# Reshaping a nanobody against a SiaC family protein

The target is a SiaC family regulatory phosphoprotein domain-containing protein from Microscilla, or possibly one domain of it: MHLFIPQGDFSPAIYWDYTIIRLDIRGESTMENPQDFYAHLIDLLQPSLAANPCKKLELNLDLSYLNTGSQKSLYELFEFFIDQGLDAYINWWVDDAEDDYELQAIGDYTCDFPAFRVRVLQRA

The starting binder is a nanobody (VHH): QVQLVESGGGLVQAGGSLRLSCGASGTTFGGNPAGWYRQASGKQRELVASIFFSGRLNYADSVKGRFTISRDNAKNTVYLQMNSLKPEDTAVYYCKALLEGDDRLFTYWGQGTQVTVSS

Computed backbone of the complex, before any changes:
Amino acid sequence: MHLFIPQGDFSPAIYWDYTIIRLDIRGESTMENPQDFYAHLIDLLQPSLAANPCKKLELNLDLSYLNTGSQKSLYELFEFFIDQGLDAYINWWVDDAEDDYELQAIGDYTCDFPAFRVRVLQRA
Amino acid sequence: QVQLVESGGGLVQAGGSLRLSCGASGTTFGGNPAGWYRQASGKQRELVASIFFSGRLNYADSVKGRFTISRDNAKNTVYLQMNSLKPEDTAVYYCKALLEGDDRLFTYWGQGTQVTVSS
Repeated sequence: MHLFIPQGDFSPAIYWDYTIIRLDIRGESTMENPQDFYAHLIDLLQPSLAANPCKKLELNLDLSYLNTGSQKSLYELFEFFIDQGLDAYINWWVDDAEDDYELQAIGDYTCDFPAFRVRVLQRA
Repeated sequence: QVQLVESGGGLVQAGGSLRLSCGASGTTFGGNPAGWYRQASGKQRELVASIFFSGRLNYADSVKGRFTISRDNAKNTVYLQMNSLKPEDTAVYYCKALLEGDDRLFTYWGQGTQVTVSS
């Protein structure tokens, strides 16, 4: 059982499986007002997360570009996961897993969230 | 040039207090995330305290109740008030922030300030 939001012109695709608590965010996030999109995403997630005693989340991030507003929204999404007491396991897809700039950027997002476990994966 | 500068480190006896300051130049903290990290000799750098976009404060378990992070946007400064210091708090303390650069947020680190807690 899952929810799918298709990719828009400026918004990523969302796959949410509330049976196994898996969230996929794929594509580019360049919306002028990304706050509305990510707030709606949180509203969709919240009932299933509130009902799930497991407290585990699989998160797959395959985001090729994030504008500034989307960067803020992704941080706020991580803050929401902390508020829910989730133990997040993150697969983070990059173009070059050996690129120090890409690795630093991931660290920039996740260093405030030491409970999250991050694995960096290279796109084919 | 965006720069973070820490101050307030030094030598202090166990049970004492210090307040660290982190000033930003070339930009403003605003409502952007900021935090304090520390690295003891021979150990990995670890989160001490942070301020989220939401304004929520986050603390490592080892410092909770003893340390307080705060931000004064009028002074463009982030603080770490450290009370009841222990020898295991000895480390280089780094300020970190997400700050606006050109078209996106970039992470910046300070150069660090030494805190030494003697028995």

The site is mostly helical and rich in acidic side chains. One stretch of the target supplies Thr68, Gln71, Lys72, Tyr75, Glu76, Glu79, Ile82 and Asp83. Another supplies Tyr101, Gln104, Asp108, Cys111 and Asp112, followed by the loop residues Phe113 and Pro114. Numbering runs sequentially along each chain, without an antibody scheme.

Every outcome comes from scoring the interface of a predicted structure, so structures and outcomes alike are computed, not measured. Each step makes one or two swaps in the binder and is compared with the parent sequence, the best design up to that point.

## 1. Positions 33 and 101

What follows from pairing p.Pro33Ser in CDR1 with p.Gly101Arg in CDR3?

The pair is superior by the score and is carried forward. Pro33 only grazes target Asp112, and neither Ser33 nor either residue at binder position 101 holds a steady contact. Elsewhere, binder Lys96 gains a salt bridge to target Asp108, while binder Phe53 loses contacts with target Glu76 and Glu79. The benefit may be indirect, and neither swap can take the credit alone.

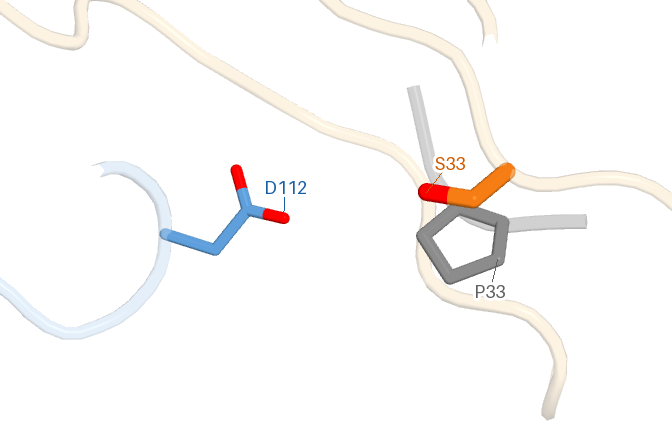
The p.Pro33Ser swap beside target Asp112, with the old side chain gray, the new one orange and the target blue. Throughout, dashed lines are the polar contacts of just the one model drawn; the text follows the consensus of the predictions, so the two can differ.

## 2. Positions 52 and 96

How does the binder fare with p.Phe52Val in CDR2 and p.Lys96His in CDR3?

It is far inferior by the score. In the parent sequence, Phe52 rests against target Glu79, Asp112 and Phe113, and Lys96 forms salt bridges with target Asp108 and Asp112. The variant cannot be placed reliably on the target. Reduced packing, lost charge or both could be responsible.

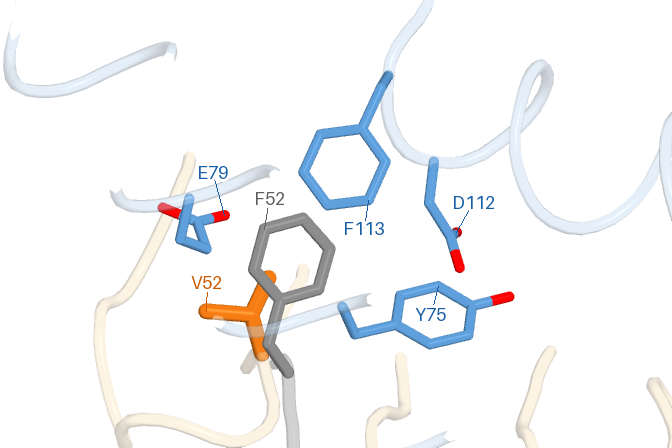
The p.Phe52Val swap among target Tyr75, Glu79, Asp112 and Phe113.

## 3. Position 100

What does p.Glu100Thr do in CDR3?

By the score, the result is inferior. Glu100 lies against target Thr68, hydrogen bonds to it and forms a salt bridge with target Lys72. Threonine still touches Thr68 but offers Lys72 only a hydrogen bond, suggesting that the negative charge matters.

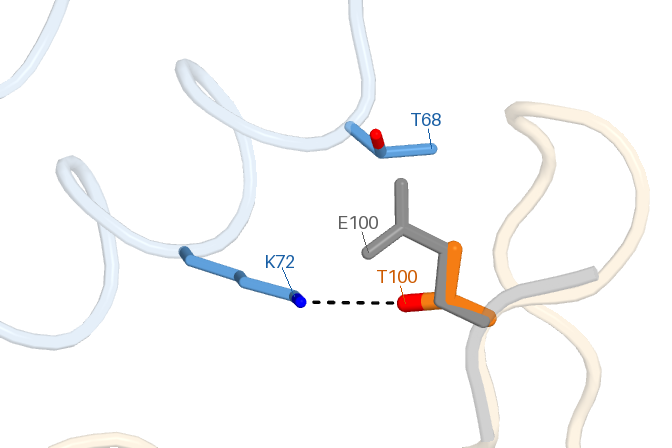
The p.Glu100Thr swap with target Thr68 and Lys72.

## 4. Position 104

How does p.Arg104Asn, also in CDR3, compare?

It is inferior to the parent sequence by the score. Arginine lies against target Tyr101, whereas the shorter asparagine makes a backbone hydrogen bond to target Thr68 instead. Reaching the aromatic ring may be worth more, although several CDR2 contacts also shift.

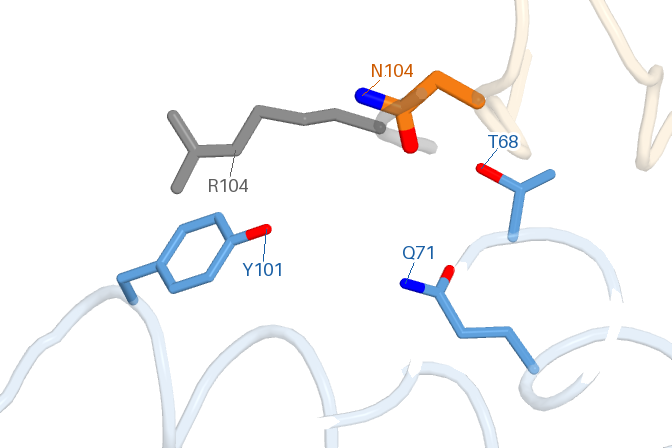
The p.Arg104Asn swap with target Thr68, Gln71 and Tyr101.

## 5. Position 105

What happens when p.Leu105Lys adds a charge to CDR3?

The design is far inferior by the score. Leu105 nestles against target Gln71, but the lysine variant yields no trustworthy model of the complex. A charged group may be poorly tolerated where a nonpolar one sits against the helix.

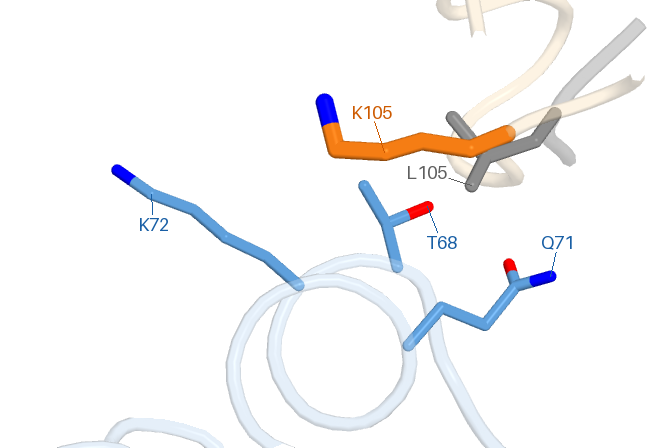
The p.Leu105Lys swap near target Thr68, Gln71 and Lys72.

## 6. Position 105

And what of an uncharged replacement, p.Leu105Gln?

This too is far inferior by the score. Leucine's contact with target Gln71 again gives way to an uncertain placement of the binder. Charge alone cannot explain both results, so leucine's nonpolar, branched shape is the likelier requirement.

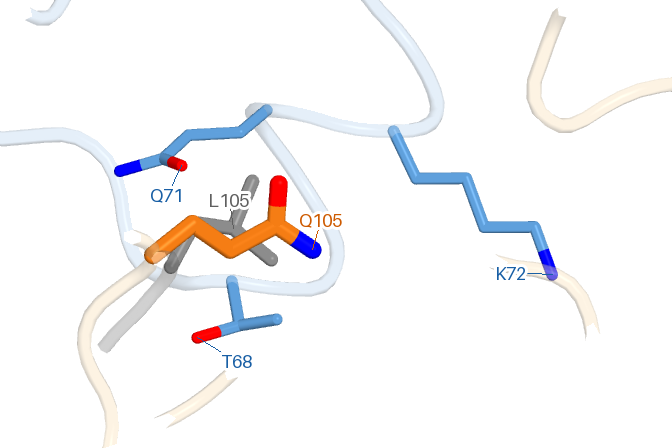
The p.Leu105Gln swap near target Thr68, Gln71 and Lys72.

## 7. Position 34

What is the effect of p.Ala34Thr in CDR1?

The variant is superior by the score and becomes the parent sequence. Neither alanine nor the larger, branched threonine keeps a steady contact with the target, so the contacts do not explain the gain.

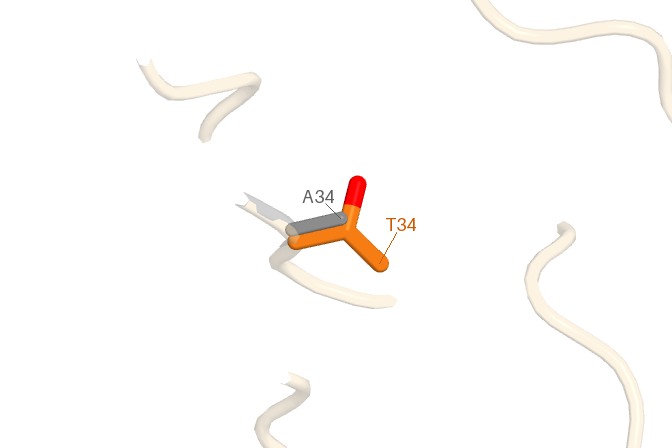
The p.Ala34Thr swap, with no target residue near enough to draw.

## 8. Position 52

How does a larger ring in CDR2, p.Phe52Trp, turn out?

By the score, tryptophan is far inferior. It keeps phenylalanine's contact with target Glu79 but trades target Asp112 and Phe113 for Ile82. Binder Asn58 also loses its hydrogen bond to the backbone of target Asp112. The ring seems too bulky for the original niche, and new backbone hydrogen bonds elsewhere do not compensate.

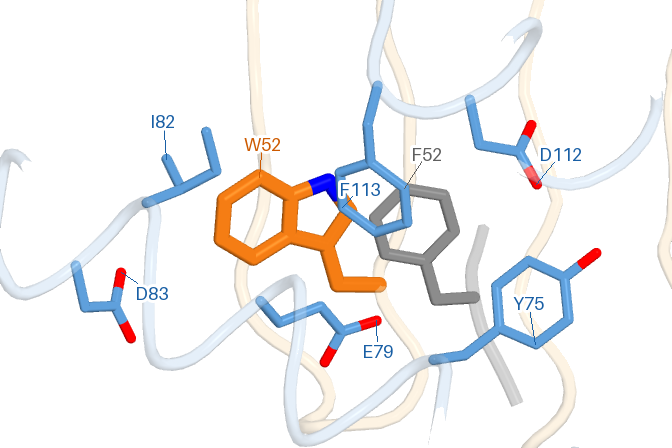
The p.Phe52Trp swap among target Glu79, Ile82, Asp112 and Phe113.

## 9. Position 100

What comes of making this CDR3 position nonpolar with p.Glu100Leu?

The swap is inferior by the score. Leucine leans on target Thr68 and Gln71 but cannot reproduce glutamate's hydrogen bond to Thr68 or salt bridge with target Lys72. Other contacts rearrange too, yet both threonine and leucine point to the value of the charge pair.

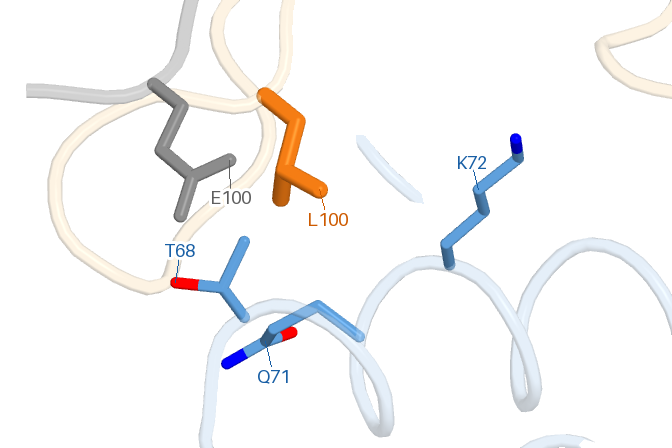
The p.Glu100Leu swap with target Thr68, Gln71 and Lys72.

## 10. Positions 52 and 104

Where does combining p.Phe52His in CDR2 with p.Arg104Gly in CDR3 lead?

The combination is far inferior by the score. His52 touches target Tyr75 and Glu79 and hydrogen bonds to the latter, but leaves target Asp112 and Phe113. Gly104 exchanges arginine's contact with target Tyr101 for a backbone hydrogen bond to target Thr68. Both swaps give up packing, and their shares of the loss cannot be separated.

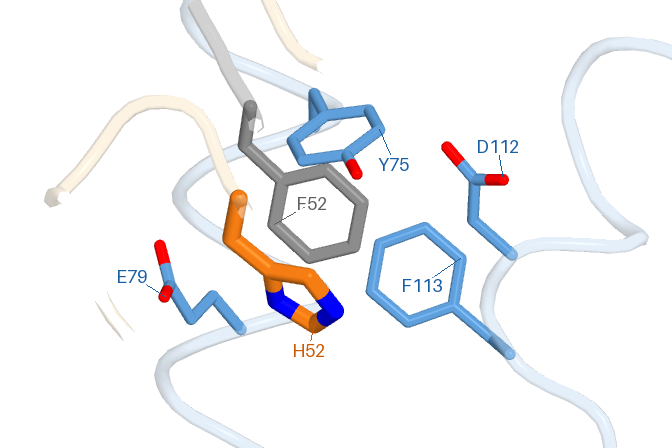
The p.Phe52His swap among target Tyr75, Glu79, Asp112 and Phe113.

## 11. Positions 52 and 104

What if the same positions take p.Phe52Trp and p.Arg104Tyr?

This design is far inferior to the parent sequence by the score. Trp52 again meets target Glu79 and Ile82 while missing Asp112 and Phe113. Tyr104 leaves target Tyr101 for Gln71, and its backbone hydrogen bonds to target Thr68. Tryptophan alone is very costly in step 8, and tyrosine does not rescue it.

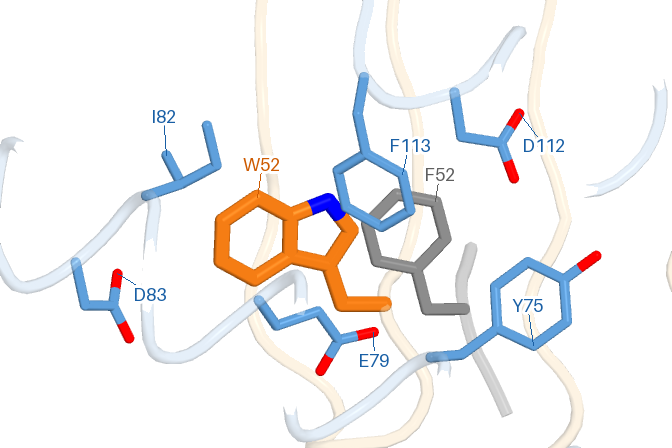
The p.Phe52Trp swap with target Glu79, Ile82, Asp112 and Phe113.

## 12. Position 56

How does CDR2 respond to p.Arg56Thr?

The outcome is far inferior by the score. Arg56 runs alongside target Glu79 and forms a salt bridge with target Asp83. Threonine touches and hydrogen bonds to Glu79, but the bridge disappears. This acidic patch appears to prefer a long, positive partner.

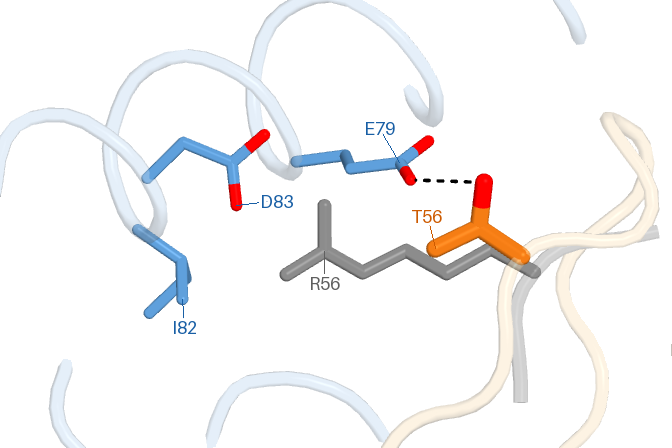
The p.Arg56Thr swap with target Glu79, Ile82 and Asp83.

## 13. Position 52

What does an aliphatic side chain, p.Phe52Leu, do in CDR2?

Leucine is far superior by the score and joins the parent sequence. It contacts the same target residues as phenylalanine: Glu79, Asp112 and Phe113. Target Asp112 gains a hydrogen bond from binder Ser50 and loses its salt bridge with binder Lys96. Leucine plausibly fits the niche more comfortably than a rigid ring, though the contacts only partly explain so large a gain.

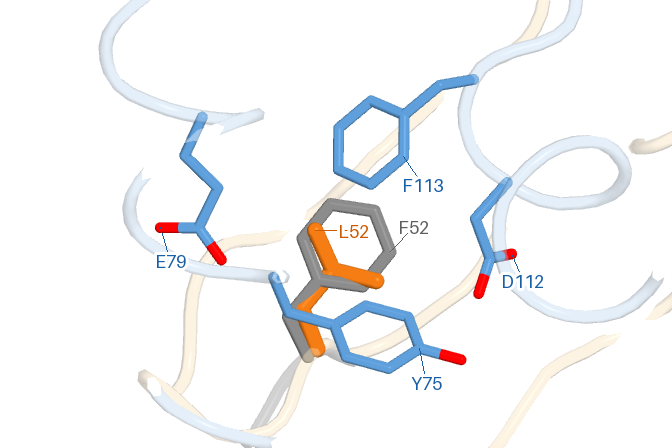
The p.Phe52Leu swap among target Tyr75, Glu79, Asp112 and Phe113.

## 14. Position 52

How does p.Leu52Thr compare with this new parent sequence?

By the score, it is far inferior. Threonine touches and hydrogen bonds to target Glu79 but no longer reaches target Asp112 or Phe113. Binder Ser50 and Asn58 also lose their hydrogen bonds to Asp112. A short, polar side chain seems unable to span the niche.

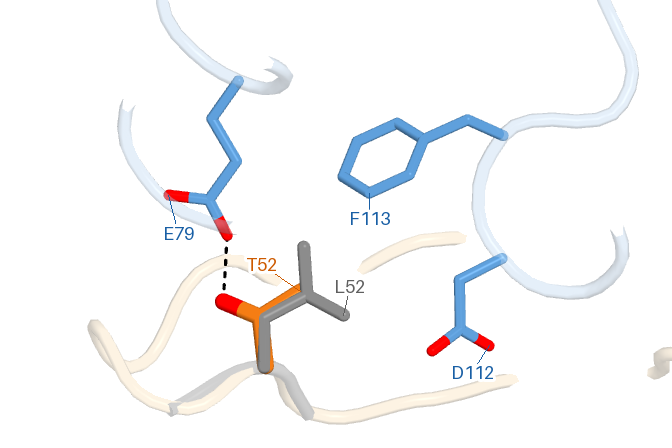
The p.Leu52Thr swap with target Glu79, Asp112 and Phe113.

## 15. Position 56

What results from p.Arg56Gly in CDR2?

The glycine variant is far inferior by the score. Without a side chain, it only brushes target Glu79 and has no salt bridge to target Asp83. Together with step 12, this suggests that arginine's reach and charge matter.

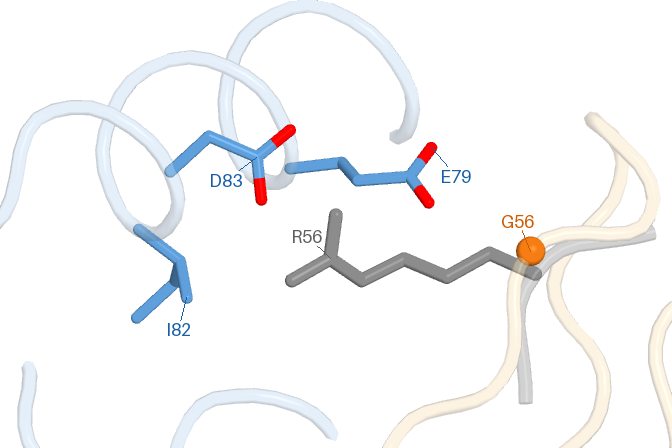
The p.Arg56Gly swap with target Glu79, Ile82 and Asp83.

## 16. Position 52

Asparagine resembles leucine in outline but is polar, so how does p.Leu52Asn fare?

It is far inferior by the score. Asn52 touches and hydrogen bonds to target Glu79 while giving up target Asp112 and Phe113, and binder Ser50 and Ser54 lose hydrogen bonds to the target. Shape is apparently not enough without a nonpolar surface.

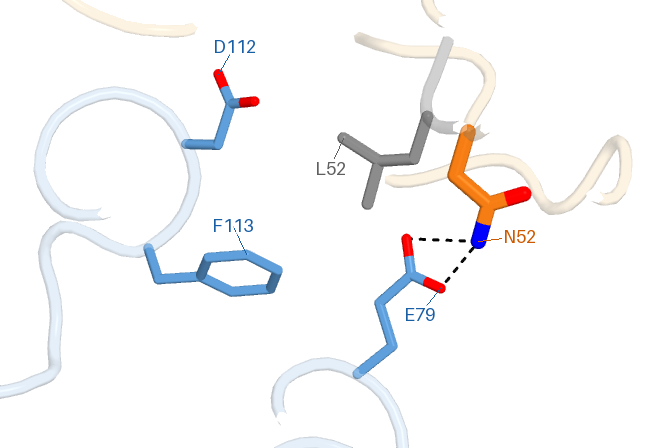
The p.Leu52Asn swap with target Glu79, Asp112 and Phe113.

## 17. Positions 33 and 54

What do p.Ser33Thr in CDR1 and p.Ser54Asn in CDR2 do together?

The pair is inferior by the score. Binder position 33 only grazes target Asp112, before and after. Asn54 keeps a hydrogen bond to target Glu79 but loses serine's close fit against target Glu76. That loss is a possible cause, though neither swap is tested alone.

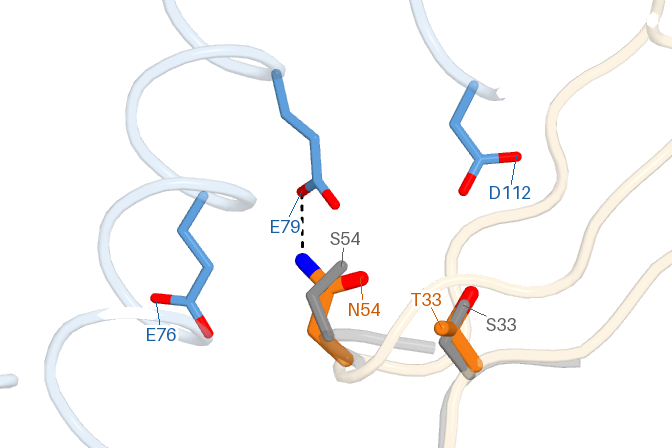
The p.Ser54Asn and p.Ser33Thr swaps with target Glu76, Glu79 and Asp112.

## 18. Positions 58 and 100

How do p.Asn58Ser in CDR2 and p.Glu100Gly in CDR3 affect the design?

It is far inferior by the score. Ser58 loses asparagine's hydrogen bond to the backbone of target Asp112. Gly100 scarcely meets target Thr68 and has no salt bridge to target Lys72. Polar contacts vanish from two loops at once, and either loss could contribute.

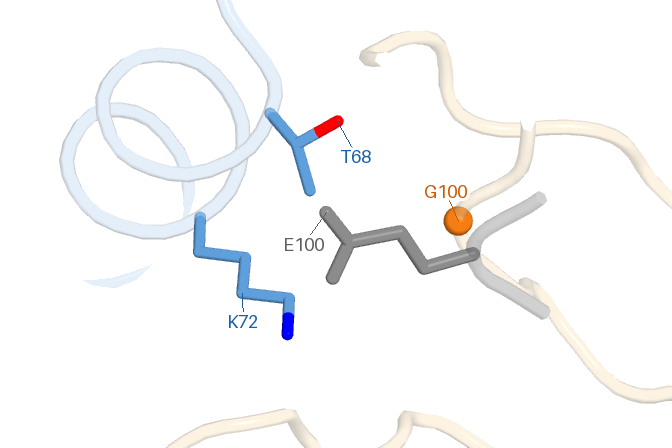
The p.Glu100Gly swap with target Thr68 and Lys72.

## The overall best and its lessons

The best design comes from step 13 and carries p.Pro33Ser, p.Ala34Thr, p.Phe52Leu and p.Gly101Arg. It is far superior to the start by the score, and its interface is predicted with confidence.

Its sequence is: QVQLVESGGGLVQAGGSLRLSCGASGTTFGGNSTGWYRQASGKQRELVASILFSGRLNYADSVKGRFTISRDNAKNTVYLQMNSLKPEDTAVYYCKALLERDDRLFTYWGQGTQVTVSS

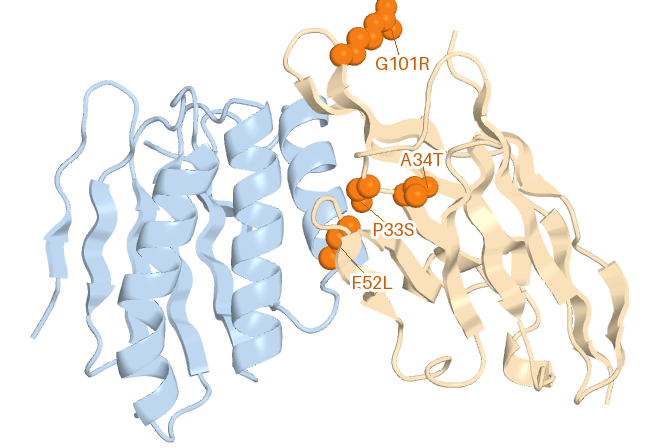
The whole final complex, with the target pale blue, the binder pale orange and the side chains that differ from the start as orange spheres.

In the binder's CDR2, the predictions favor a medium-sized nonpolar side chain at 52 that spans target Glu79, Asp112 and Phe113, with leucine the best of those tried. They also favor a long, positive arginine at 56, facing target Asp83. The hydrogen-bonding Ser54 and Asn58 look worth keeping, though that evidence comes from paired swaps.

In CDR3, they favor acidic Glu100 opposite target Lys72, long Arg104 against target Tyr101 and nonpolar Leu105 against target Gln71. Binder Lys96 pairs with target Asp108 but is never changed alone. Binder Tyr37, Ser50, Phe53, Leu98 and Thr107 complete the modelled interface and remain untested. Residues without steady contacts can also help, as Thr34 and the pairing of Ser33 with Arg101 show.

The predictions argue against tryptophan or polar residues at binder position 52, polar or charged residues at 105, shortening 104, and removing the charge at 56 or 100. On this target, they repeatedly favor keeping a salt bridge or well-placed packing over exchanging it for a new hydrogen bond.